Client: The target is a bacterial DUF4382 domain-containing protein: MNVVRRLLLLAPAALVVTACNSTEPNAMHRISVSAAIASAGVRPSPGISADLIVTGEGGSVKISSAQIVLSRLKLANNDPCAADSDDVEQPEDSVEHSAVHDTADVENDDSAAHDTADVENDGHDQGENHDGESGCAPIKAGPALVDLPLDGTTKVVLDALVPAGTYTRLQAKLDAVDSDDNGAGDFLAAHPEFAGLSVKVVGVFTDAGGTDHAFTFTSGLRAIMHMQFDNPVTVGAGTTNLTIDVDVSSWFKDAAGAIIDPTSSENQHAIEGNIRASLRAFRDDNHDGDDDHEEEGGH

My starting minibinder is: SEKYKKMILEMGNYSLARYIRYEMSKEEREEFAKFLEKALKEGDYDIDEEDPPDDEENFKFFLDVVKEALKKQ

Folding the sequences together gives this model.
């Protein structure tokens, strides 16, 4: 309770208003978005494949390739980015809403009545002028394939023009690309092996008896990722890069530190759950994979 | 439970999963699990509605994380 209310009290809306007050249409700034992995104590071993080794109770996983597909990248403030207008669906039909009766419609969406019942629990006002769009800055709508650098380096994935402003999170979707999706045709022409996939990992699982099992793990996981910054990021005052940091080692370990065998289809759901919780983002203007606000890292 | 929907949005998946696993008290975990179960049963999981099924899957994910954490207490 207190935690949530404290966050509300920080109503830093002033900054948002300032961004909205900018009447200069050319307040766009170029930033890059990069990817890195979160490797505990990693020391790249040049000259040997840059494989990531995950050890834990019950075995180890050696990863030689890890790829994800991200789409719908947006920078956002504290408000929801897409306050769907009540929903995407059109109100339809109802020619009558009258008394409910109308066939099929029955809808319950006359709105008026129900809304009354539910609306108040909303806390956010959706309807209205909106908000929303002013609080979110799109970076890339269509899919991008990200080859995660397993050697501890940071790699630029894309550049974008972003309005000046203060943002509190990066939002993205892990996206299993379907031919109907926006931007899908060019993506699937370049990466046909990713039709319907958002994750692909190649490696070797070594079991507790020391036997090696080569594997390719794939997933069509679709997930909206909200990556809150530890400190707000100001575009237009020095920010030049944001890094998405992926804790790939956590994909194949449970919370007790036991290895999750990626060759077993029974573990698909557990691994997908770990992937959902593995991305974060932060300002990283020097591309070293550390949050630039980590003072102590003063390195 | 507007507070929990805000927490989900404002902490994000990475931080909230770790908060559930390592920092929430047992009482807080039980309360959050009840919220998630009710939201899932009632279809009340709209956080950022570009893809409502993806919001539902995130709520199921957090419920799994909370239940796993409660078993370890």
């Amino acid at each position: 309770m207190n935690v949530v209310r404290r966050l509300l009290l920080l109503a830093p809306a002033a900054l948002v208003v300032t961004a909205c007050n900018s009447t200069e249409p050319n307040a766009m700034h170029r930033i890059s978005v990069s990817a890195a992995i979160a490797s505990a104590g990693v020391r790249p071993s040049p000259g040997i494949s840059a494989d990531l080794i995950v050890t834990g109770e019950g075995g180890s996983v050696k990863i030689s390739s890890a790829q994800i597909v991200l789409s719908r990248l947006k920078l956002a403030n504290n408000d929801p980015c897409a306050a769907d207008s009540d929903d995407v669906e059109q109100p339809e039909d109802s020619v009558e809403h009258s008394a409910v009766h109308d066939t099929a419609d029955v809808e319950n969406d006359d709105s008026a009545a129900h809304d009354t019942a539910d609306v108040e629990n909303d806390g956010h006002d959706q309807g209205e002028n909106h908000d929303g769009e002013s609080g979110c800055a799109p970076i890339k709508a269509g899919p991008a394939l990200v080859d995660l650098p397993l050697d501890g380096t940071t790699k630029v994935v894309l550049d974008a023009l972003v309005p000046a402003g203060t943002y509190t999170r990066l939002q993205a979707k892990l996206d299993a690309v379907d031919s109907d999706d926006n931007g899908a045709g060019d993506f699937l022409a370049a990466h046909p092996e990713f039709a319907g996939l958002s994750v692909k990992v190649v490696g070797v699982f070594t079991d507790a008896g020391g036997t090696d099992h080569a594997f390719t793990f794939t997933s069509g996981l679709r997930a909206i990722m909200h990556m809150q910054f530890d400190n707000p990021v100001t575009v237009g005052a020095g920010t030049t890069n944001l890094t998405i940091d992926v804790d790939v080692s956590s994909w194949f370990k449970d919370a007790a530190g036991a290895i999750i065998d990626p060759t077993s289809s029974e573990n698909q759901h557990a691994i997908e759950g770990n992937i959902r919780a593995s991305l974060r983002a932060f300002r990283d203007d020097n591309h070293d994979g550390d949050d630039d606000h980590e003072e102590e890292g003063g390195h | 439970s507007e507070k929990y929907k805000k927490m989900i949005l404002e902490m994000g998946n990475y931080s909230l999963a770790r908060y559930i696993r390592y920092e929430m008290s047992k009482e807080e975990r039980e309360e959050f699990a009840k919220f998630l179960e009710k939201a899932l049963k009632e279809g009340d999981y709209d956080i950022d509605e570009e893809d409502p099924p993806d919001d539902e899957e995130n709520f199921k994910f957090f419920l799994d994380v909370v239940k796993e954490a409660l078993k370890k207490q």

Where does it sit?

Consultant: Across the target strand carrying His226, between a helix bearing Arg276 and Ala277 and a basic patch including Lys74, Arg169 and Lys173. All structures and binding outcomes here are computed predictions, not measurements.

Client: Does changing the binder's Tyr14 to Phe and Glu50 to Lys weaken binding?

Consultant: Yes, predicted binding weakens. Glu50's salt bridges with target Arg72 and Lys74 give way to likely repulsion from Lys74. Phe14 keeps most of its packing, but binder Arg18 loses its hydrogen bond to target Ala277's backbone.

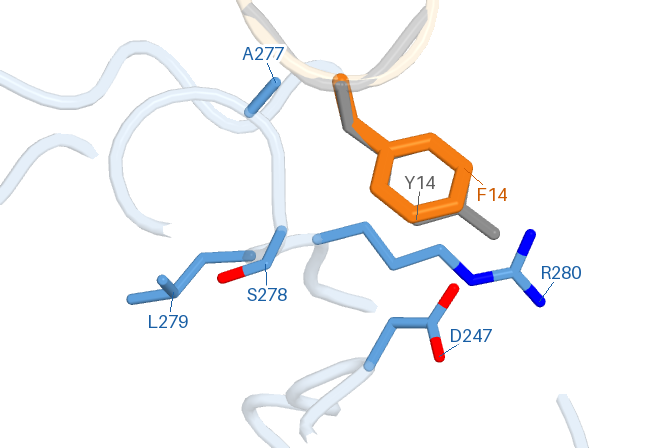
Tyr14 to Phe, with the old side chain gray, the new orange, and target residues including Ala277 and Arg280 blue. Each close-up shows one of several predicted models, with close polar atoms joined by dashes; the text follows the consensus of the predictions, so the two can differ.

Client: With Ala17 to Thr and Asp64 to Glu, does it hold on as well?

Consultant: Even better, by prediction, so this becomes the current lead. Thr17 rests against target Ala277, which alanine only grazed. The longer Glu64 keeps the hydrogen bond to target His269 and adds packing. Either could be responsible.

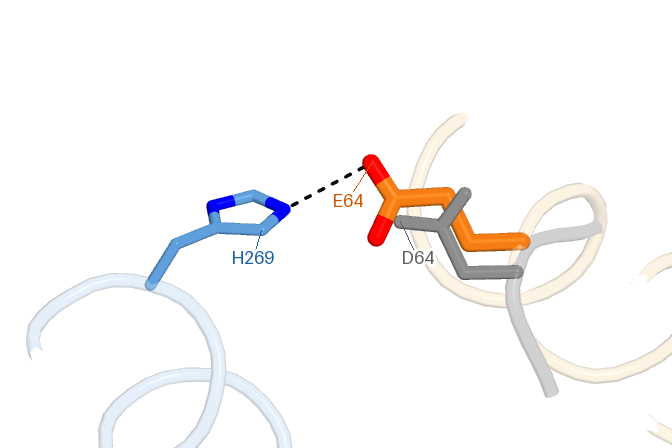
Asp64 to Glu, with target His269.

Client: Is Glu50 to Met with Phe61 to Ser a downgrade?

Consultant: Yes, a large predicted downgrade. Met50 touches target Lys74 and Cys81 but cannot form salt bridges. Phe61's ring covers target Gly273, Arg276 and Ala277, whereas serine reaches only Arg276.

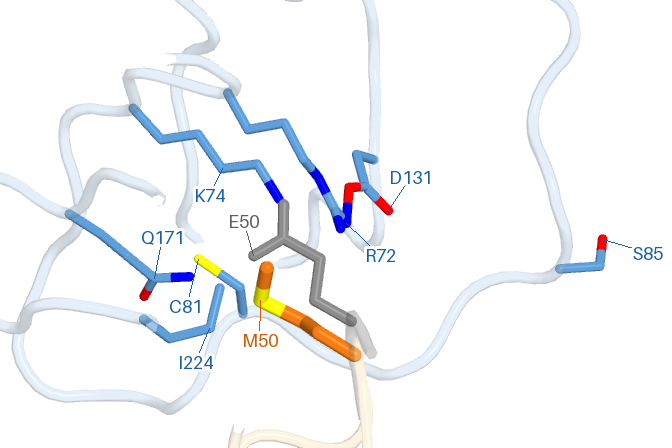
Glu50 to Met, with target Arg72, Lys74 and Cys81.

Client: Say we change Glu50 to Gln and Phe61 to Val. Gain, loss or no real change?

Consultant: A large predicted loss. Gln50 trades the salt bridges for contact with target Asp84. Valine, though hydrophobic, seems too short, also keeping only target Arg276.

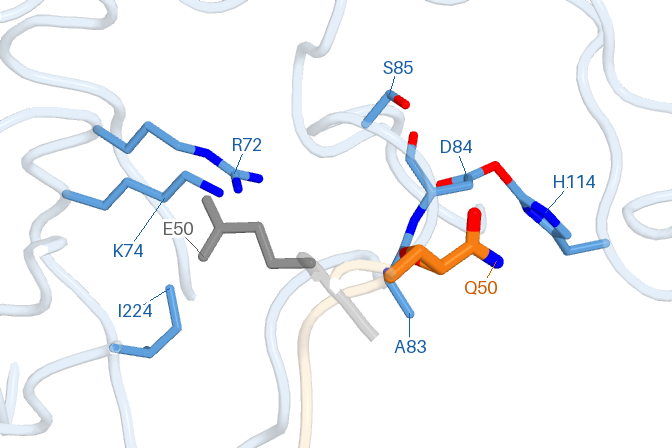
Glu50 to Gln, with target Arg72, Lys74 and Asp84.

Client: Do Tyr14 to Gln and Phe61 to Asn weaken binding?

Consultant: Yes, sharply, in the model. With both rings gone, the binder shifts. Position 14 loses target Ser278 and Leu279, and position 61 loses target Gly273 and Ala277.

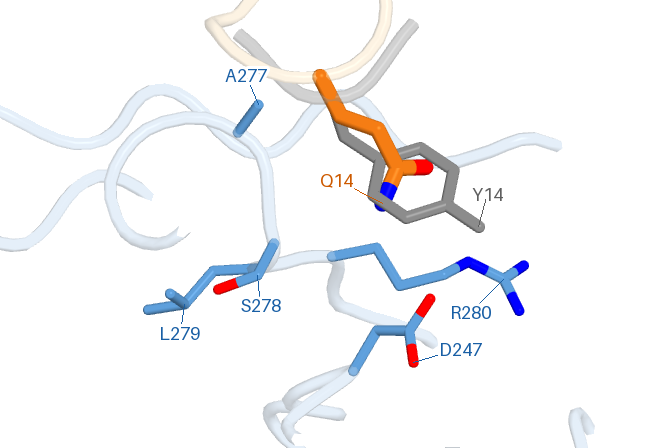
Tyr14 to Gln, with target Ala277 through Arg280.

Client: Does the variant with Leu9 to Phe and Asp48 to Gly keep its grip?

Consultant: No, it is expected to hold less well. Glycine gives up Asp48's salt bridge with target Arg169 and hydrogen bond to target Cys81. Phe9 meets target Asn78 instead of His226, and the binder moves.

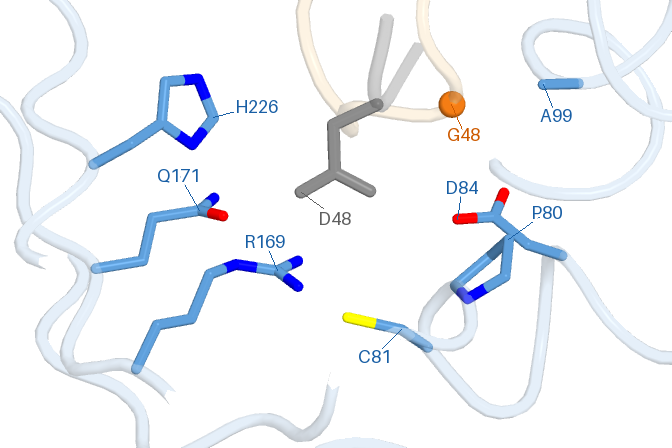
Asp48 to Gly, with target Cys81 and Arg169.

Client: Should Asn13 to Asp with Ile47 to Leu count as a downgrade?

Consultant: Yes, as modelled. Asp13 hydrogen-bonds to target His226's backbone, while Leu47 makes no lasting contact. The binder resettles, and its Asp48 and Asp51 lose salt bridges to target Arg169 and Lys173, which may contribute.

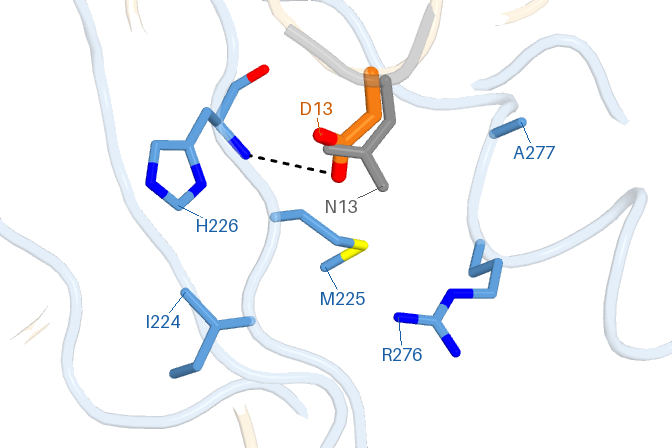
Asn13 to Asp, with target Met225 and His226.

Client: Suppose we take Glu56 to Lys and Glu64 back to Asp. Gain, loss or neither?

Consultant: No real predicted change, so the current lead stays. Neither residue at 56 engages the target steadily. Asp64 lets go of target His269, suggesting that contact matters little.

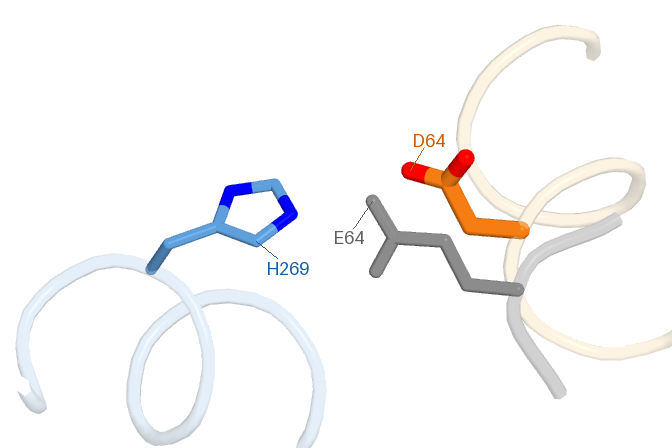
Glu64 to Asp, with target His269.

Client: Is binding weaker with Gly12 to Glu and Glu49 to Asp?

Consultant: Yes, it is predicted to be much weaker. Glu12 gains contacts along target His226 to Gln228, Asp49 stays peripheral, and binder Phe61 loses target Ala277. The contacts don't explain so large a drop; perhaps the binder's loop needs glycine's flexibility.

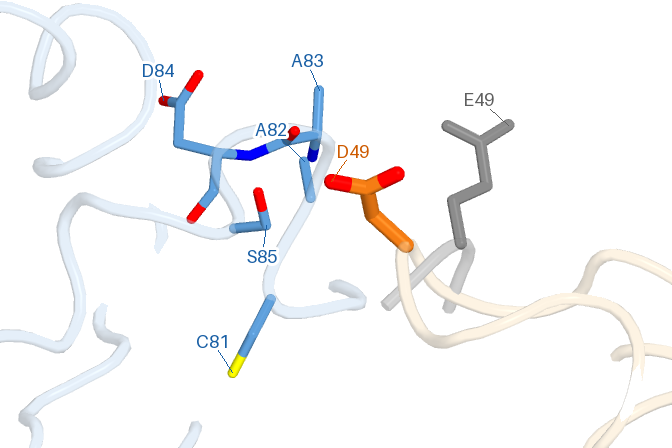
Glu49 to Asp, with target Cys81 and Ala82.

Client: Does it hold as well with Tyr14 to Arg and Glu49 to Asp?

Consultant: No, the computed hold is weaker. Arg14 adds hydrogen bonds to the target backbone but brings positive charge near target Arg280, and binder Arg18 again loses its bond to target Ala277. Asp49 only brushes target Ala82.

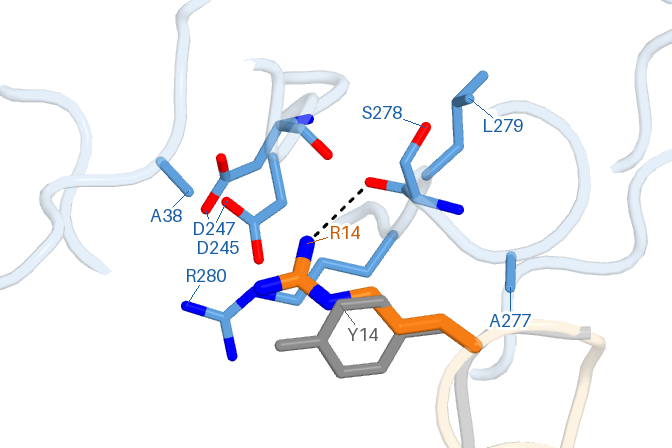
Tyr14 to Arg, with target Asp245, Ser278 and Arg280.

Client: Would Glu49 to Phe with Asp54 to Ala be a step down?

Consultant: No, a predicted lateral move, and it isn't kept. Phe49 lies against target Ala82, while Ala54 retains target Ile224 but loses the salt bridge to target Lys173. The effects may be small or may cancel.

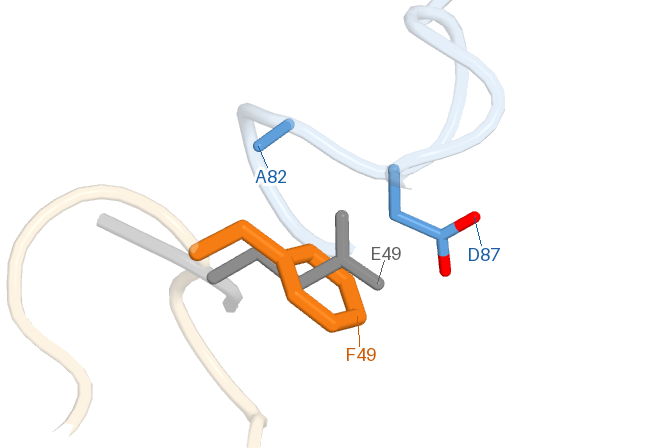
Glu49 to Phe, with target Ala82 and Asp87.

Client: Say we introduce Asp48 to Lys and Phe61 to Asn. Which way does binding go?

Consultant: A large loss, by prediction. Lys48 cannot pair with target Arg169, and Asn61 hydrogen-bonds to target Arg276 without replacing the ring's broader packing. The binder shifts, and its Asn58 loses hydrogen bonds to the target.

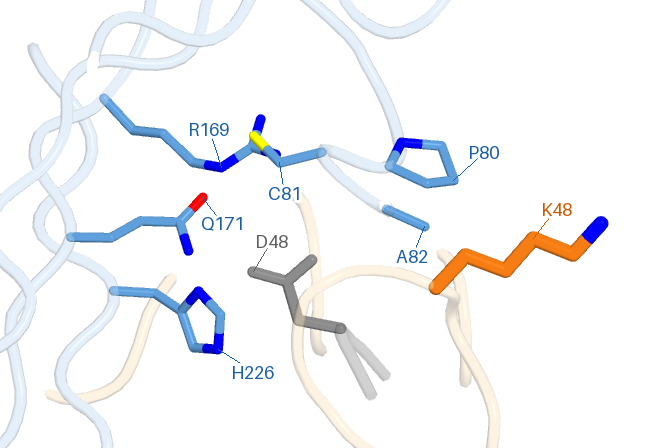
Asp48 to Lys, with target Cys81 and Arg169.

Client: Do Glu57 to Lys and Glu64 to Asp weaken binding?

Consultant: No, predicted binding looks unaffected, and the current lead stands. Lys57 only skims the target, as does Asp64. This hints that Thr17 mattered more than Glu64 earlier, though no variant isolates it.

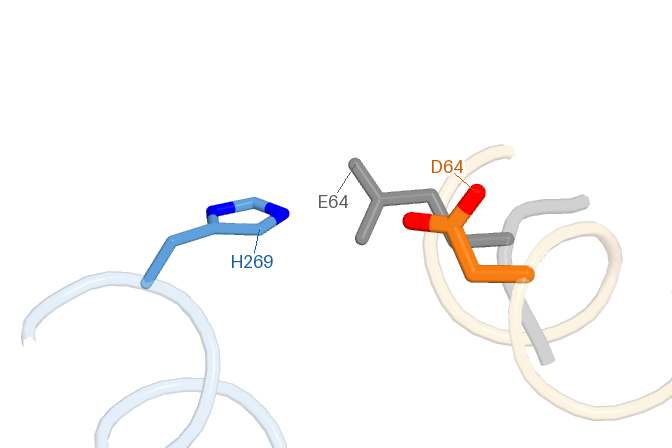
Glu64 to Asp, with target His269.

Client: With Glu10 to Arg and Asp55 to Asn, is the hold as good?

Consultant: It is predicted to be better, making this the current lead. Arg10 lies against target Asn78 and hydrogen-bonds to its backbone, where glutamate hardly made contact. Asn55 just grazes target Ile224, but could also contribute.

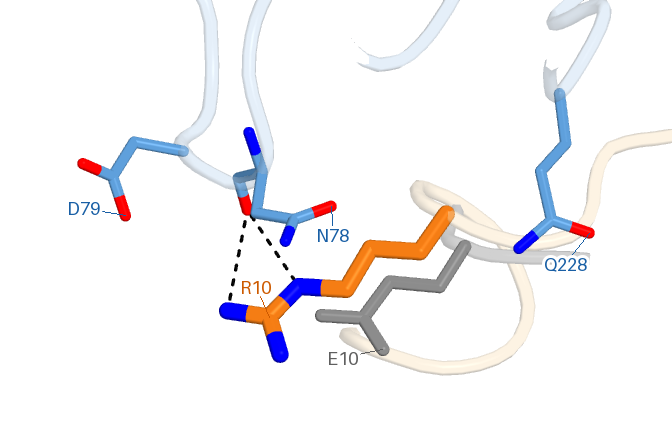
Glu10 to Arg, with target Asn78, Asp79 and Gln228.

Client: Is Met11 to Tyr with Glu64 to Tyr a downgrade from that?

Consultant: Yes, a predicted downgrade. Position 11 stays marginal, and Tyr64 loses target His269. Aspartate lost that contact without evident cost, so added bulk at either position may be the problem.

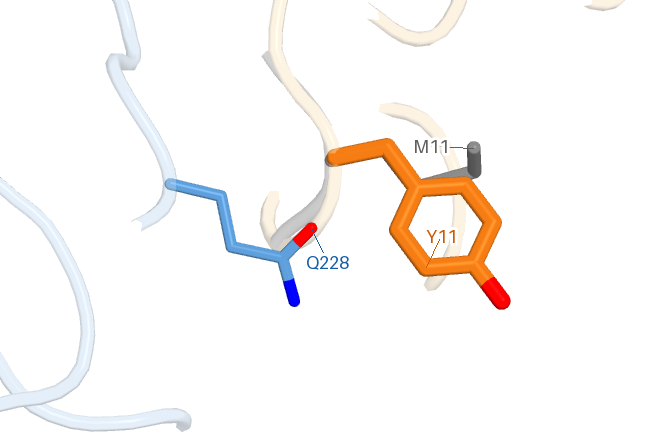
Met11 to Tyr, with target Gln228.

Client: Take Asn13 to Thr and Ser15 to Glu. Gain, loss or no change?

Consultant: No real change is predicted, so neither is kept. Thr13 preserves the backbone pairing with target His226. Glu15 forms a salt bridge with target Arg280 but approaches target Asp230, possibly offsetting it.

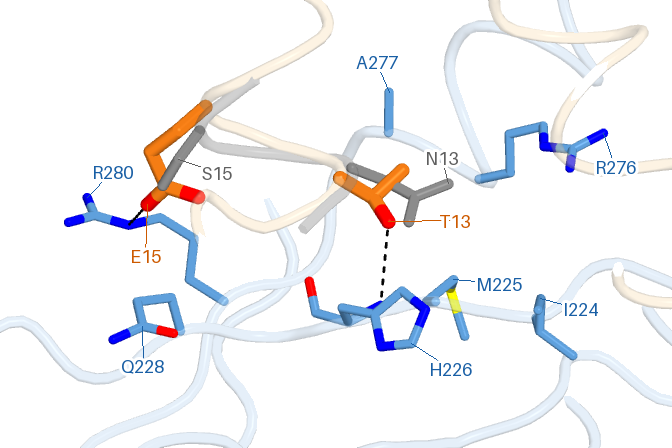
Asn13 to Thr and Ser15 to Glu, with target His226, Gln228 and Arg280.

Client: Which design comes out best?

Consultant: The one carrying Glu10 to Arg, Ala17 to Thr, Asp55 to Asn and Asp64 to Glu. Its interface is confidently modelled, and its predicted binding is far better than the starting design's.

Its sequence is: SEKYKKMILRMGNYSLTRYIRYEMSKEEREEFAKFLEKALKEGDYDIDEEDPPDNEENFKFFLEVVKEALKKQ

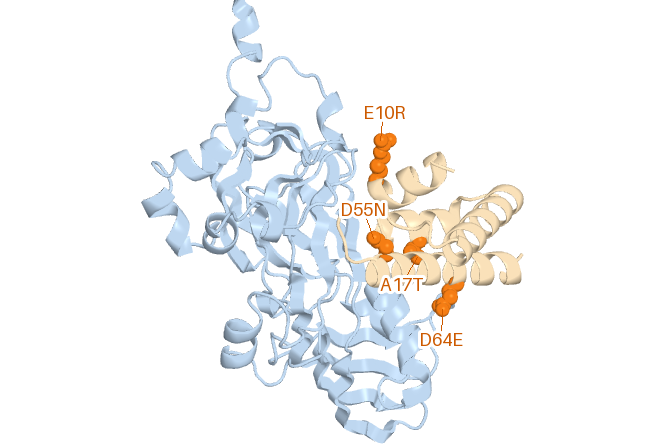
The final complex, with the target pale blue, the binder pale orange and substituted side chains as orange spheres.

Client: So what does this target want from a binder?

Consultant: Substitutions came in pairs, so individual roles are inferred. The predictions favor aromatic packing: binder Phe61 across target Gly273, Arg276 and Ala277, and binder Tyr14 along target Ala277 to Arg280, with binder Arg18 nearby pairing with target Asp247. They also favor an acidic binder loop, especially Asp48 and Glu50, facing target Arg169 and Lys74.

Binder position 13 pairs backbones with target His226 and appears to accept Asn or Thr. The improved variants add a small branched side chain at binder position 17 and a long hydrogen-bond donor at 10.

In the binder, the predictions argue against shrinking Phe61, replacing Tyr14 or Gly12, removing the negative charge at 48 or 50, and placing bulky rings at 11 and 64 together.